# Fitting a nanobody to a bacterial GIY-YIG domain

A site that mixes exposed hydrophobic side chains with charged residues and open backbone groups poses an awkward chemical problem. A binder has to cover the greasy parts while replacing the hydrogen bonds that the polar parts would otherwise make with water. Here a nanobody (VHH) faced such a site on a bacterial GIY-YIG domain-containing protein.

Target sequence: MQNKGFVYILRSLKNNKFYIGSSSNLVTRFRQHQLGYVKATRYIRPLKLELFQEYSDINLARAIEQKLKKLKRKDYVENIIRDGSIAMGP

Starting nanobody: EVQVVESGGGLVQPGGSLRLSCAASGFSFATDPWFLGWYRQAPGNQHERVAIIVDDGTIDYPDSVKGRFTISRDNAKNTGYLQMNSLKSEDTAVYYCATLIERRSDTAILYWGQGTQVTVSS

Here is the predicted structure of the unmutated complex.
């Protein structure tokens, strides 16, 4: 079974920090974030979904997620959100 | 099987209002996990998201339309809406309804409608 994957970017409305993640089940995953079931974002809720982008499979989405996390650059994430898309490849 | 179909576009003068509808079938706003978004595309441009609503009621708008556009849904009619007020010529575009659906914990699938033209012109 080939699962599509999504990379997503959340912004904390509490402290303006970003969270980057990936999932094949983004609707459920976002709900888990908002309900406080995800430890990494539990204490920075409420969260805003700034952007999500579809990829042909979850492994590709996870590779893009890891590249974005390694940048550690808030300004680069802001540019992606402004552009409305993630232009980098794996 | 899942479909979303937009309606309500048209020609309107600057300052006017339109209400777009997004009729959904093949899933249920009442019972399935979903996102519903409105996007627009003018010739030569990429899609721009102008509204999103999540099934927990969370809503967001970009600054370009905030305060003028309102997204909503009616679960009983399985229909989403975009109320567009104080329209400007810059709002001229084809508007698309898009929904991200997860049925029975299946992988999320993104469905797009065919689009409806909105033209703001004197």
């Amino acid at each position: 079974m080939q699962n599509k994957g999504f990379v997503y970017i959340l912004r904390s409305l509490k402290n303006n920090k970003f969270y980057i993640g990936s999932s094949s089940n983004l609707v459920t995953r976002f709900r888990q974030h908002q309900l406080g079931y995800v430890k990494a974002t539990r204490y920075i809720r409420p969260l805003k979904l700034e952007l999500f982008q579809e990829y042909s499979d979850i492994n590709l989405a996870r590779a893009i997620e890891q590249k974005l996390k390694k940048l550690k650059r808030k300004d680069y994430v802001e540019n992606i959100i402004r552009d409305g898309s993630i232009a980098m490849g794996p | 099987e899942v479909q979303v179909v937009e309606s309500g576009g048209g020609l309107v003068q600057p300052g006017g209002s339109l209400r777009l509808s997004c009729a959904a079938s093949g899933f249920s706003f009442a019972t399935d996990p979903w996102f519903l978004g409105w996007y627009r595309q003018a010739p030569g441009n990429q899609h721009e998201r102008v509204a999103i609503i999540v099934d927990d009621g969370t809503i967001d708008y970009p600054d370009s339309v905030k305060g003028r556009f309102t997204i909503s849904r009616d679960n009983a009619k399985n229909t989403g809406y975009l109320q567009m007020n104080s329209l400007k010529s810059e709002d001229t575009a084809v508007y698309y309804c898009a929904t991200l659906i997860e049925r029975r914990s299946d992988t999320a699938i993104l469905y797009w409608g065919q689009g409806t033209q909105v033209t703001v012109s004197s």

All structures and outcomes below came from computation, and no affinity was measured. Residues are numbered sequentially along each chain, not by an antibody scheme.

In the starting model, binder Phe35 and Leu100 covered a hydrophobic patch formed by target Leu26, Val27 and Phe30 on a helix and Phe6, Leu49 and Phe52 on strands. The binder's CDR3 loop ran past target Ser24 to Thr28, while CDR2 faced the target's charged Arg31, Lys48 and Glu50. Each mutant was built on, and compared with, the best design so far, called the baseline.

## 1. T58Y

In silico, T58Y raised predicted affinity by a large margin. Binder Thr58, in CDR2, had only grazed target Gln34. Tyrosine lay against target Phe30, Lys48 and Leu49 and hydrogen-bonded to the Leu49 backbone. The larger side chain probably helped by covering nonpolar surface beyond threonine's reach. This mutant became the baseline.

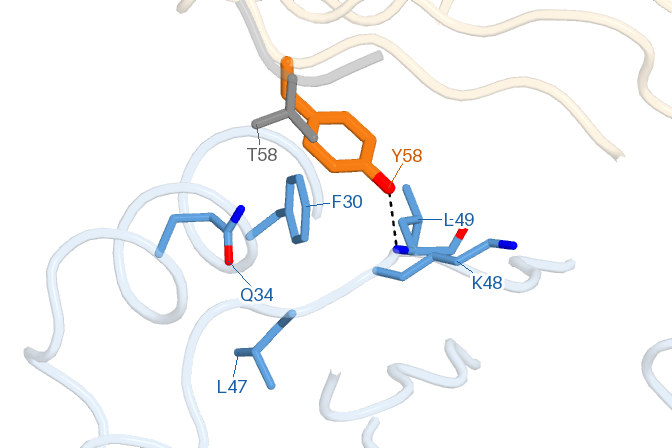
T58Y is shown with the old side chain in gray, the new one in orange, and target Phe30, Gln34, Leu47, Lys48 and Leu49 in blue. Only one of the repeated predictions is pictured each time, with dashes for its possible hydrogen bonds; only those that persist from model to model count as bonds in the text.

## 2. Y58N

When Y58N was made, predicted binding went down sharply. Asparagine hydrogen-bonded to the backbone of target Leu47 and Leu49 and still touched Lys48, but gave up the ring's packing against Phe30 and Leu49. Contacts also shifted at binder Pro33, Arg49 and Glu102. Hydrogen bonds apparently could not replace hydrophobic bulk here, and Tyr58 stayed.

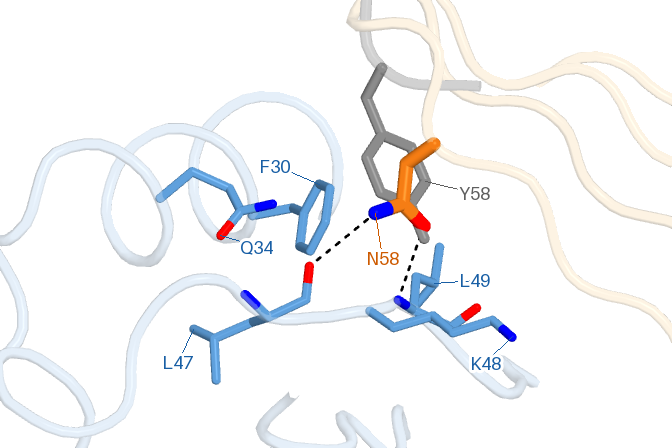
Y58N is shown beside target Phe30, Gln34, Leu47, Lys48 and Leu49.

## 3. R104S

Introducing R104S gave essentially no shift in predicted binding. Binder Arg104, in CDR3, had no consistent partner on the target. Serine made a hydrogen bond to target Asn25 through its backbone, which seemed to add little. The substitution was not adopted at this step.

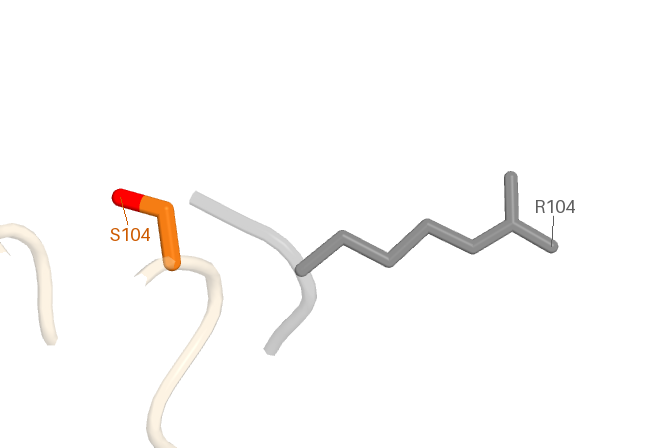
R104S is shown with no target residue close enough to be drawn.

## 4. P33N/D55T

By computation, P33N/D55T greatly lowered affinity. In the baseline, CDR1 Pro33 rested on target Val27, and CDR2 Asp55 only brushed that residue. The mutant could not be placed reliably on the target, so no new contacts could be read and neither substitution could be singled out. The baseline stood.

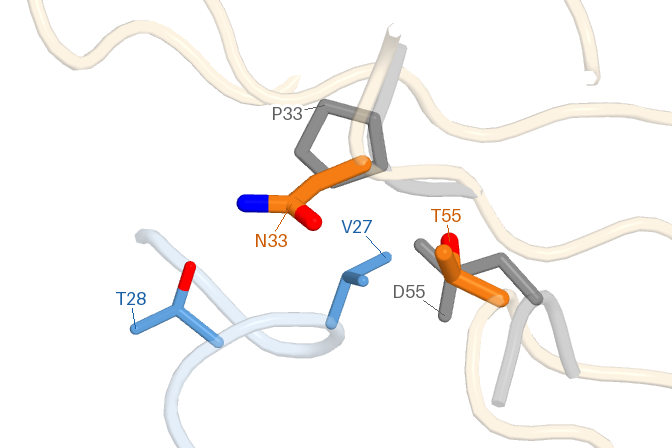
P33N/D55T is shown near target Val27 and Thr28.

## 5. D55E/T107E

With D55E/T107E in the binder, modelled binding fell steeply. Binder Glu55 formed a salt bridge with target Arg31. In CDR3, Glu107 still touched target Asn3 but lost threonine's hydrogen bond to it, and binder Pro33 came away from target Val27. The cost could not be divided between the substitutions, but a new salt bridge was evidently no guarantee of a gain. Both were discarded.

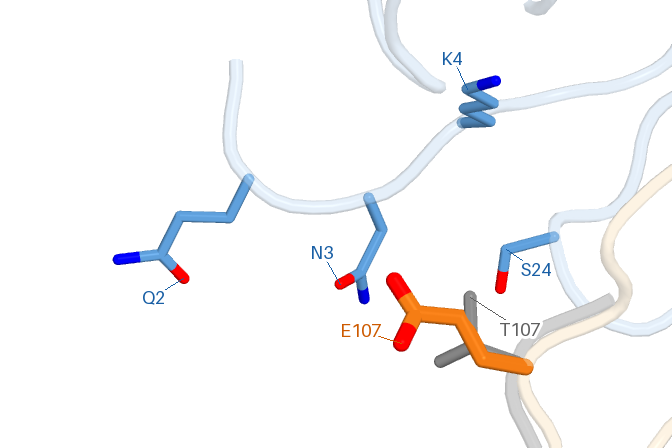
T107E is shown with target Gln2, Asn3, Lys4 and Ser24.

## 6. T107Y

Introducing T107Y produced about the same predicted binding. Binder Thr107 had touched and hydrogen-bonded to target Asn3, whereas tyrosine leaned on target Ser24. This looked like an even trade and suggested that the Asn3 bond was dispensable. The baseline kept threonine.

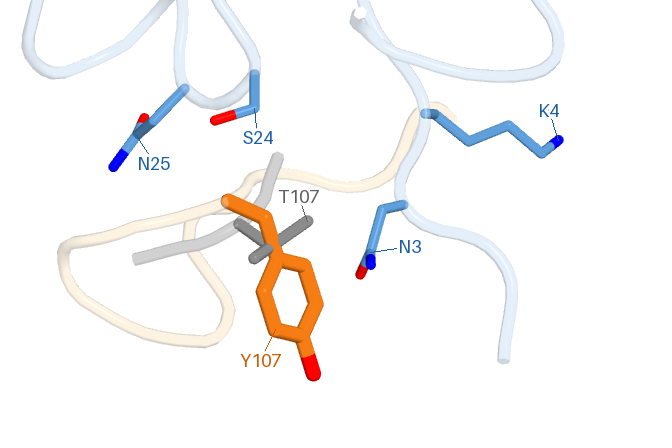
T107Y is shown with target Asn3, Lys4, Ser24 and Asn25.

## 7. P33F

In silico, P33F left expected affinity about where it was. Binder Pro33 had sat against target Val27, while phenylalanine, despite its size, only skimmed Val27 and Arg31. Binder Glu102 also lost its bond to the target Leu26 backbone. A larger hydrophobic group generally pays only when it becomes buried, which this ring apparently did not. Proline was retained.

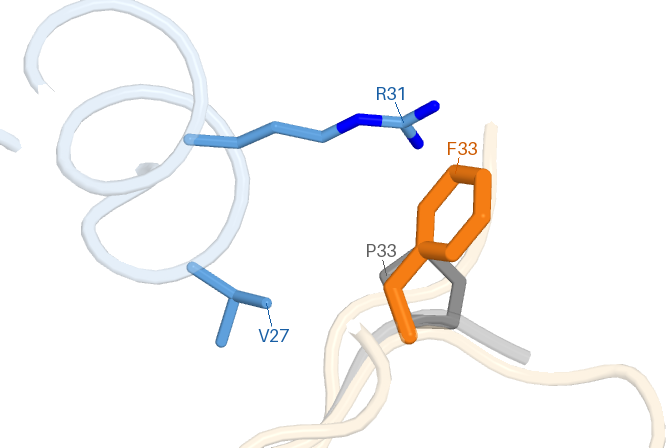
P33F is shown near target Val27 and Arg31.

## 8. E102Y

When E102Y was made, predicted binding dropped a long way. Binder Glu102, in CDR3, had lain against target Asn25 and Val27 and hydrogen-bonded to the backbone of Leu26, Val27 and Thr28, as well as the Thr28 side chain. A carboxylate suits the first turn of a helix, where backbone NH groups lack partners. Tyrosine presumably could not supply that cap, though its model was too uncertain to inspect. Glu102 stayed.

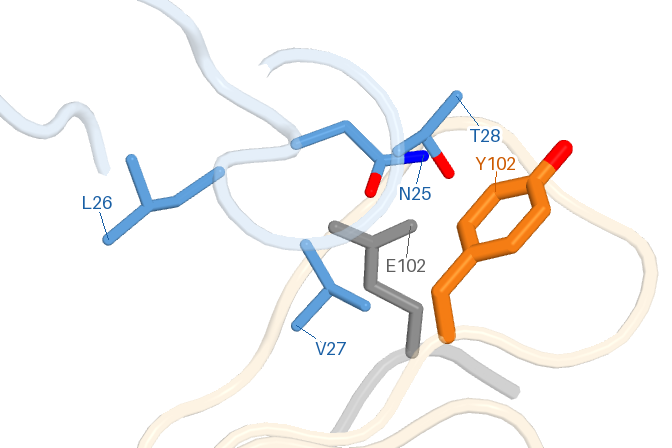
E102Y is shown with target Asn25, Leu26, Val27 and Thr28.

## 9. Y58N/L110T

Introducing Y58N/L110T brought a large decline in computed binding. Binder Asn58 lost tyrosine's contacts with target Phe30, Lys48 and Leu49 and scarcely reached Gln34. In CDR3, Thr110 hydrogen-bonded to target Glu54, where leucine had made a packing contact. Because Y58N alone had already caused a large drop, the effect of L110T remained unknown. Neither was kept.

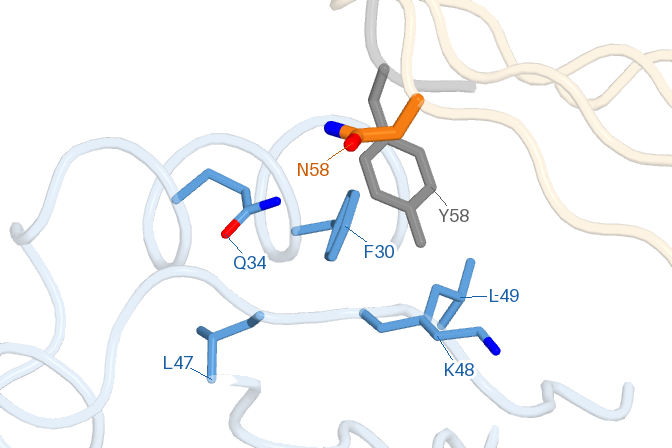
Y58N is shown among target Phe30, Gln34, Leu47, Lys48 and Leu49.

## 10. P33L/I52Y

In the models, P33L/I52Y lowered affinity substantially. Binder Leu33 exchanged proline's contact with target Val27 for glancing ones with Val27, Thr28 and Arg31. In CDR2, Tyr52 pressed against target Leu49 and Phe52, which isoleucine had hardly reached. However, binder Tyr58 lost its packing against target Leu49, and binder Glu102 lost its bonds to the target Leu26 and Val27 backbone. The added bulk may have displaced useful contacts, though neither substitution was tested alone. The baseline was unchanged.

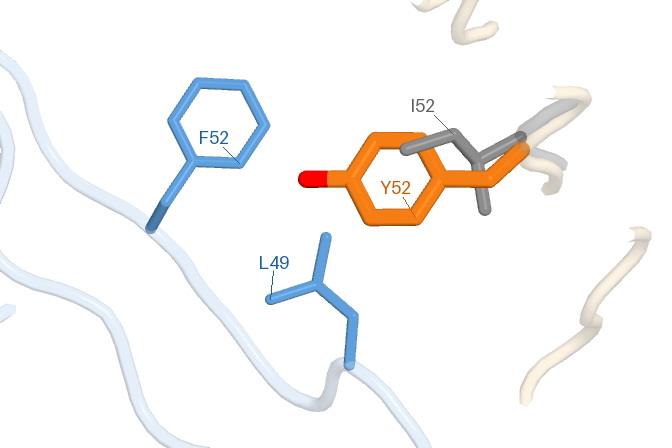
I52Y is shown with target Leu49 and Phe52.

## 11. D60S/R104S

With D60S/R104S in the binder, predicted binding went up. CDR2 Asp60 had formed a salt bridge with target Lys48. Serine instead settled against target Glu50 and hydrogen-bonded to its side chain and backbone. Binder Ser104 again made the backbone bond to target Asn25 that arginine lacked.

Elsewhere, binder framework residues Gln46 and Arg49 gained bonds to the backbone of target Ile86 and Glu50, respectively. Binder Arg49 and Tyr58 lost their bonds to the target Leu49 backbone, and Tyr58 left target Phe30. Since R104S alone had been neutral, D60S was the likelier cause, perhaps because a small hydroxyl can approach a glutamate that would repel aspartate. Both substitutions entered the baseline.

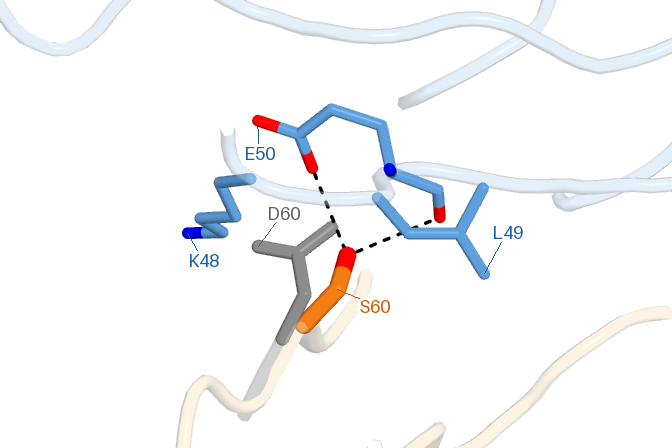
D60S is shown with target Lys48, Leu49 and Glu50, with the old binder laid onto the new pose.

## 12. L110D

Introducing L110D led to a severe decline in predicted binding. In this baseline, binder Leu110 nestled against target Phe6, Phe52 and Glu54. No trustworthy arrangement emerged for the mutant, but aspartate would plausibly have been costly to bury beside aromatic rings and repelled by Glu54. Leucine was retained.

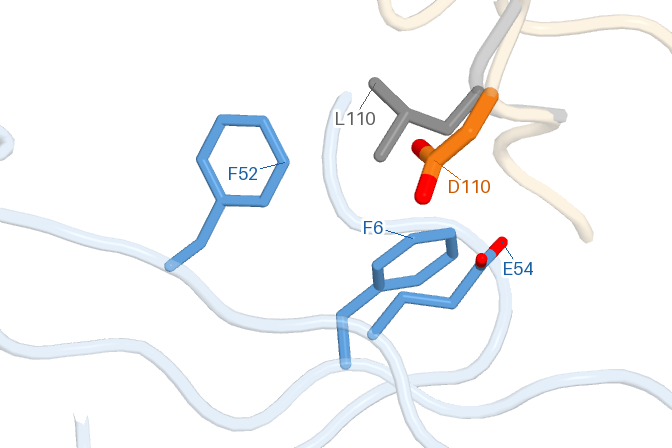
L110D is shown with target Phe6, Phe52 and Glu54, with the mutant laid onto the earlier design's pose.

## 13. D106G/L110Y

In silico, D106G/L110Y cut predicted affinity heavily. The backbone hydrogen bond from CDR3 position 106 moved from target Ser24 to Asn25, while binder Tyr110 touched the same residues as leucine. Binder Tyr58 regained target Phe30 and Lys48, but binder Gln46 lost target Ser85 and Ile86, and binder Arg49 lost its bond to the target Ile81 backbone. Glycine may have loosened the loop, or tyrosine may have tilted the binder, and the contacts did not settle which. The pair was dropped.

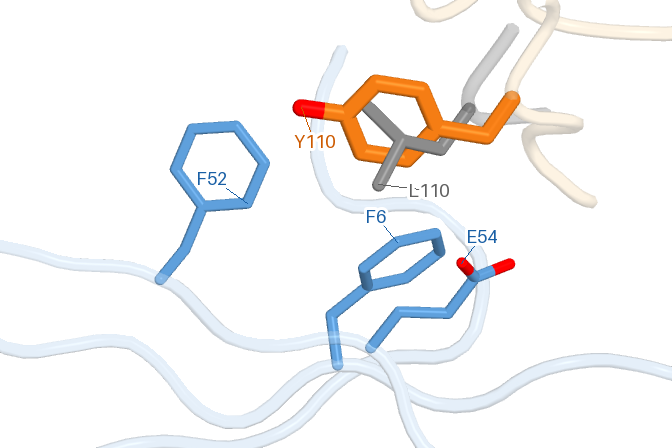
L110Y is shown beside target Phe6, Phe52 and Glu54.

## 14. F35I

When F35I was made, computed binding rose. CDR1 Phe35 had contacted target Leu26, Val27, Phe30, Leu49 and Phe52, and isoleucine kept only the aliphatic partners. Meanwhile, binder Ile52 gained target Leu51 and binder Tyr58 gained target Pro46, although binder Leu110 lost target Phe6. The smaller side chain may have let the surrounding surfaces fit more comfortably, since its own contacts did not explain the gain. This mutant became the baseline.

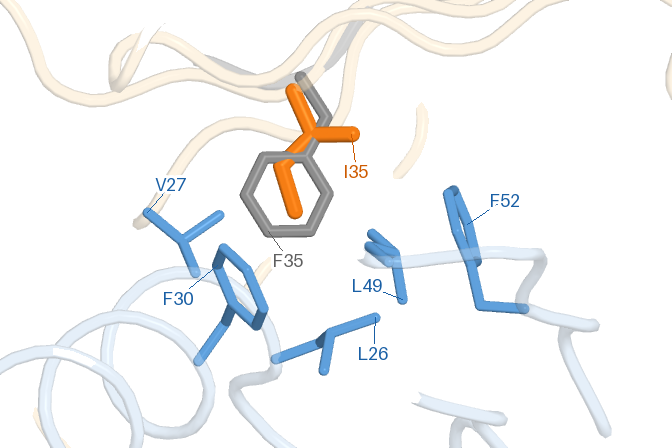
F35I is shown with target Leu26, Val27, Phe30, Leu49 and Phe52.

## 15. Y58L

Introducing Y58L gave no real shift in modelled binding. By now binder Tyr58 lay against target Leu13 and Pro46, away from its earlier partners, and leucine kept the Leu13 contact. In this pose, a sizeable hydrophobic side chain seemed sufficient without a ring or hydroxyl. The baseline kept tyrosine.

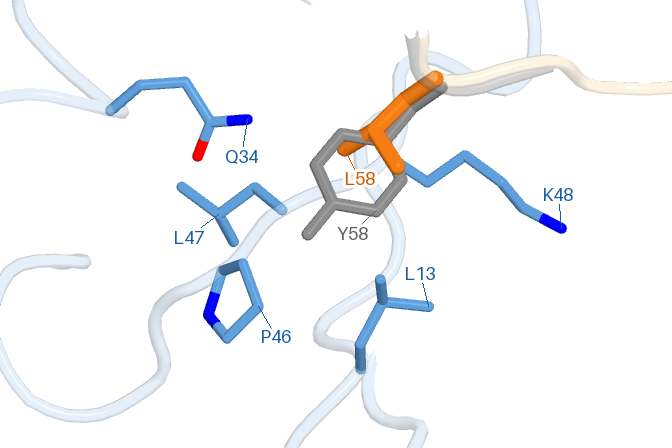
Y58L is shown with target Leu13, Gln34, Pro46, Leu47 and Lys48.

## 16. D106T

By computation, D106T did not appreciably alter affinity. Both aspartate and threonine at this binder position bonded to target Ser24 through their backbone, which may be why the exchange mattered little. Binder Thr107 lost its bond to target Asn3, again at no evident cost. Asp106 stayed.

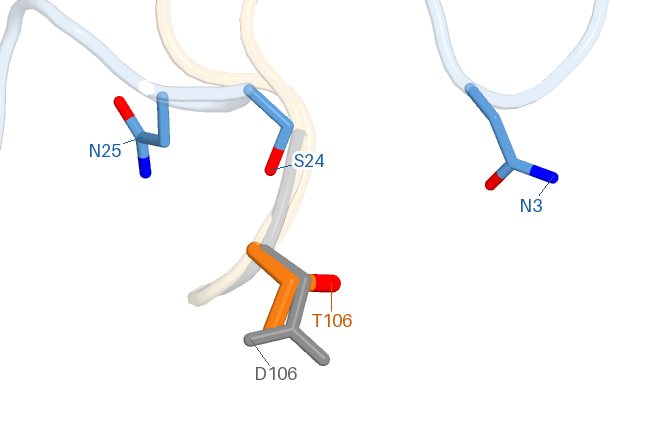
D106T is shown near target Asn3, Ser24 and Asn25.

## 17. S104R

With S104R in the binder, predicted binding stayed about level. Restoring arginine removed the backbone bond to target Asn25 and put no lasting contact in its place. Because the earlier gain survived this reversal, the credit in mutant 11 went to D60S. Ser104 remained in the baseline.

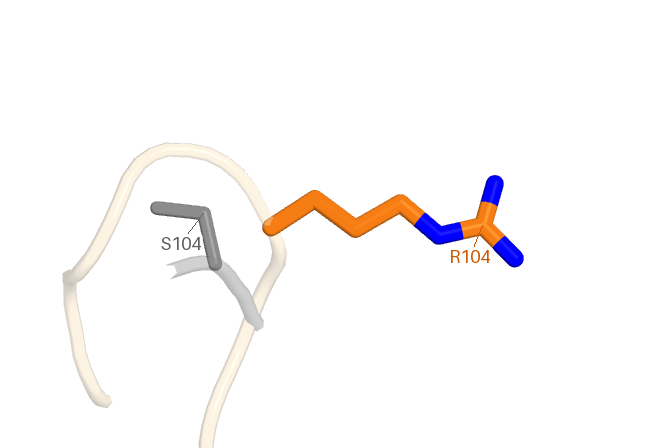
S104R is shown without target residues, as none lay close enough to draw.

## The resulting design and what the target wants

The best design overall was mutant 14, which carried F35I/T58Y/D60S/R104S. Its predicted binding was far better than that of the starting nanobody, and its interface was modelled with confidence.

Final nanobody: EVQVVESGGGLVQPGGSLRLSCAASGFSFATDPWILGWYRQAPGNQHERVAIIVDDGYISYPDSVKGRFTISRDNAKNTGYLQMNSLKSEDTAVYYCATLIERSSDTAILYWGQGTQVTVSS

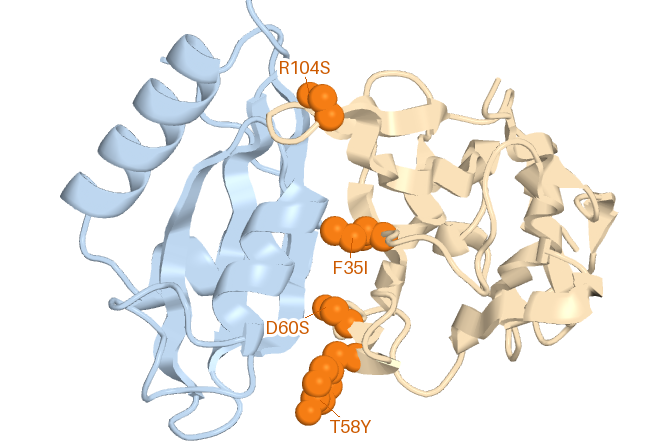
The whole final complex is shown with the target in pale blue, the binder in pale orange, and the side chains that differ from the start as orange spheres.

The predictions favored a largely aliphatic surface over the target's hydrophobic patch, supplied by binder Ile35, Ile52, Val54, Leu100 and Leu110, although Val54 and Leu100 were never varied. Isoleucine was preferred to phenylalanine at position 35. Position 58 called for hydrophobic bulk: tyrosine far outranked threonine and asparagine, and leucine matched it in the later pose.

Around that patch, the models favored binder Glu102 at the start of the target helix and a small, neutral serine at position 60 facing target Glu50. The CDR3 backbone bonded to target Ser24 and Asn25, and binder framework residues Gln46, Glu48 and Arg49 met the target loop around Gly84. Binder positions 33, 104, 106 and 107 each tolerated a single substitution without benefit.

The predictions argued against a negative charge at binder position 110, a short polar side chain at 58, and tyrosine in place of Glu102. They also disfavored the pairs P33N/D55T, D55E/T107E, P33L/I52Y and D106G/L110Y, without showing which member was responsible. Overall, they favored well-fitted hydrophobic side chains bordered by hydrogen bonds, and an added salt bridge or larger ring did not reliably help.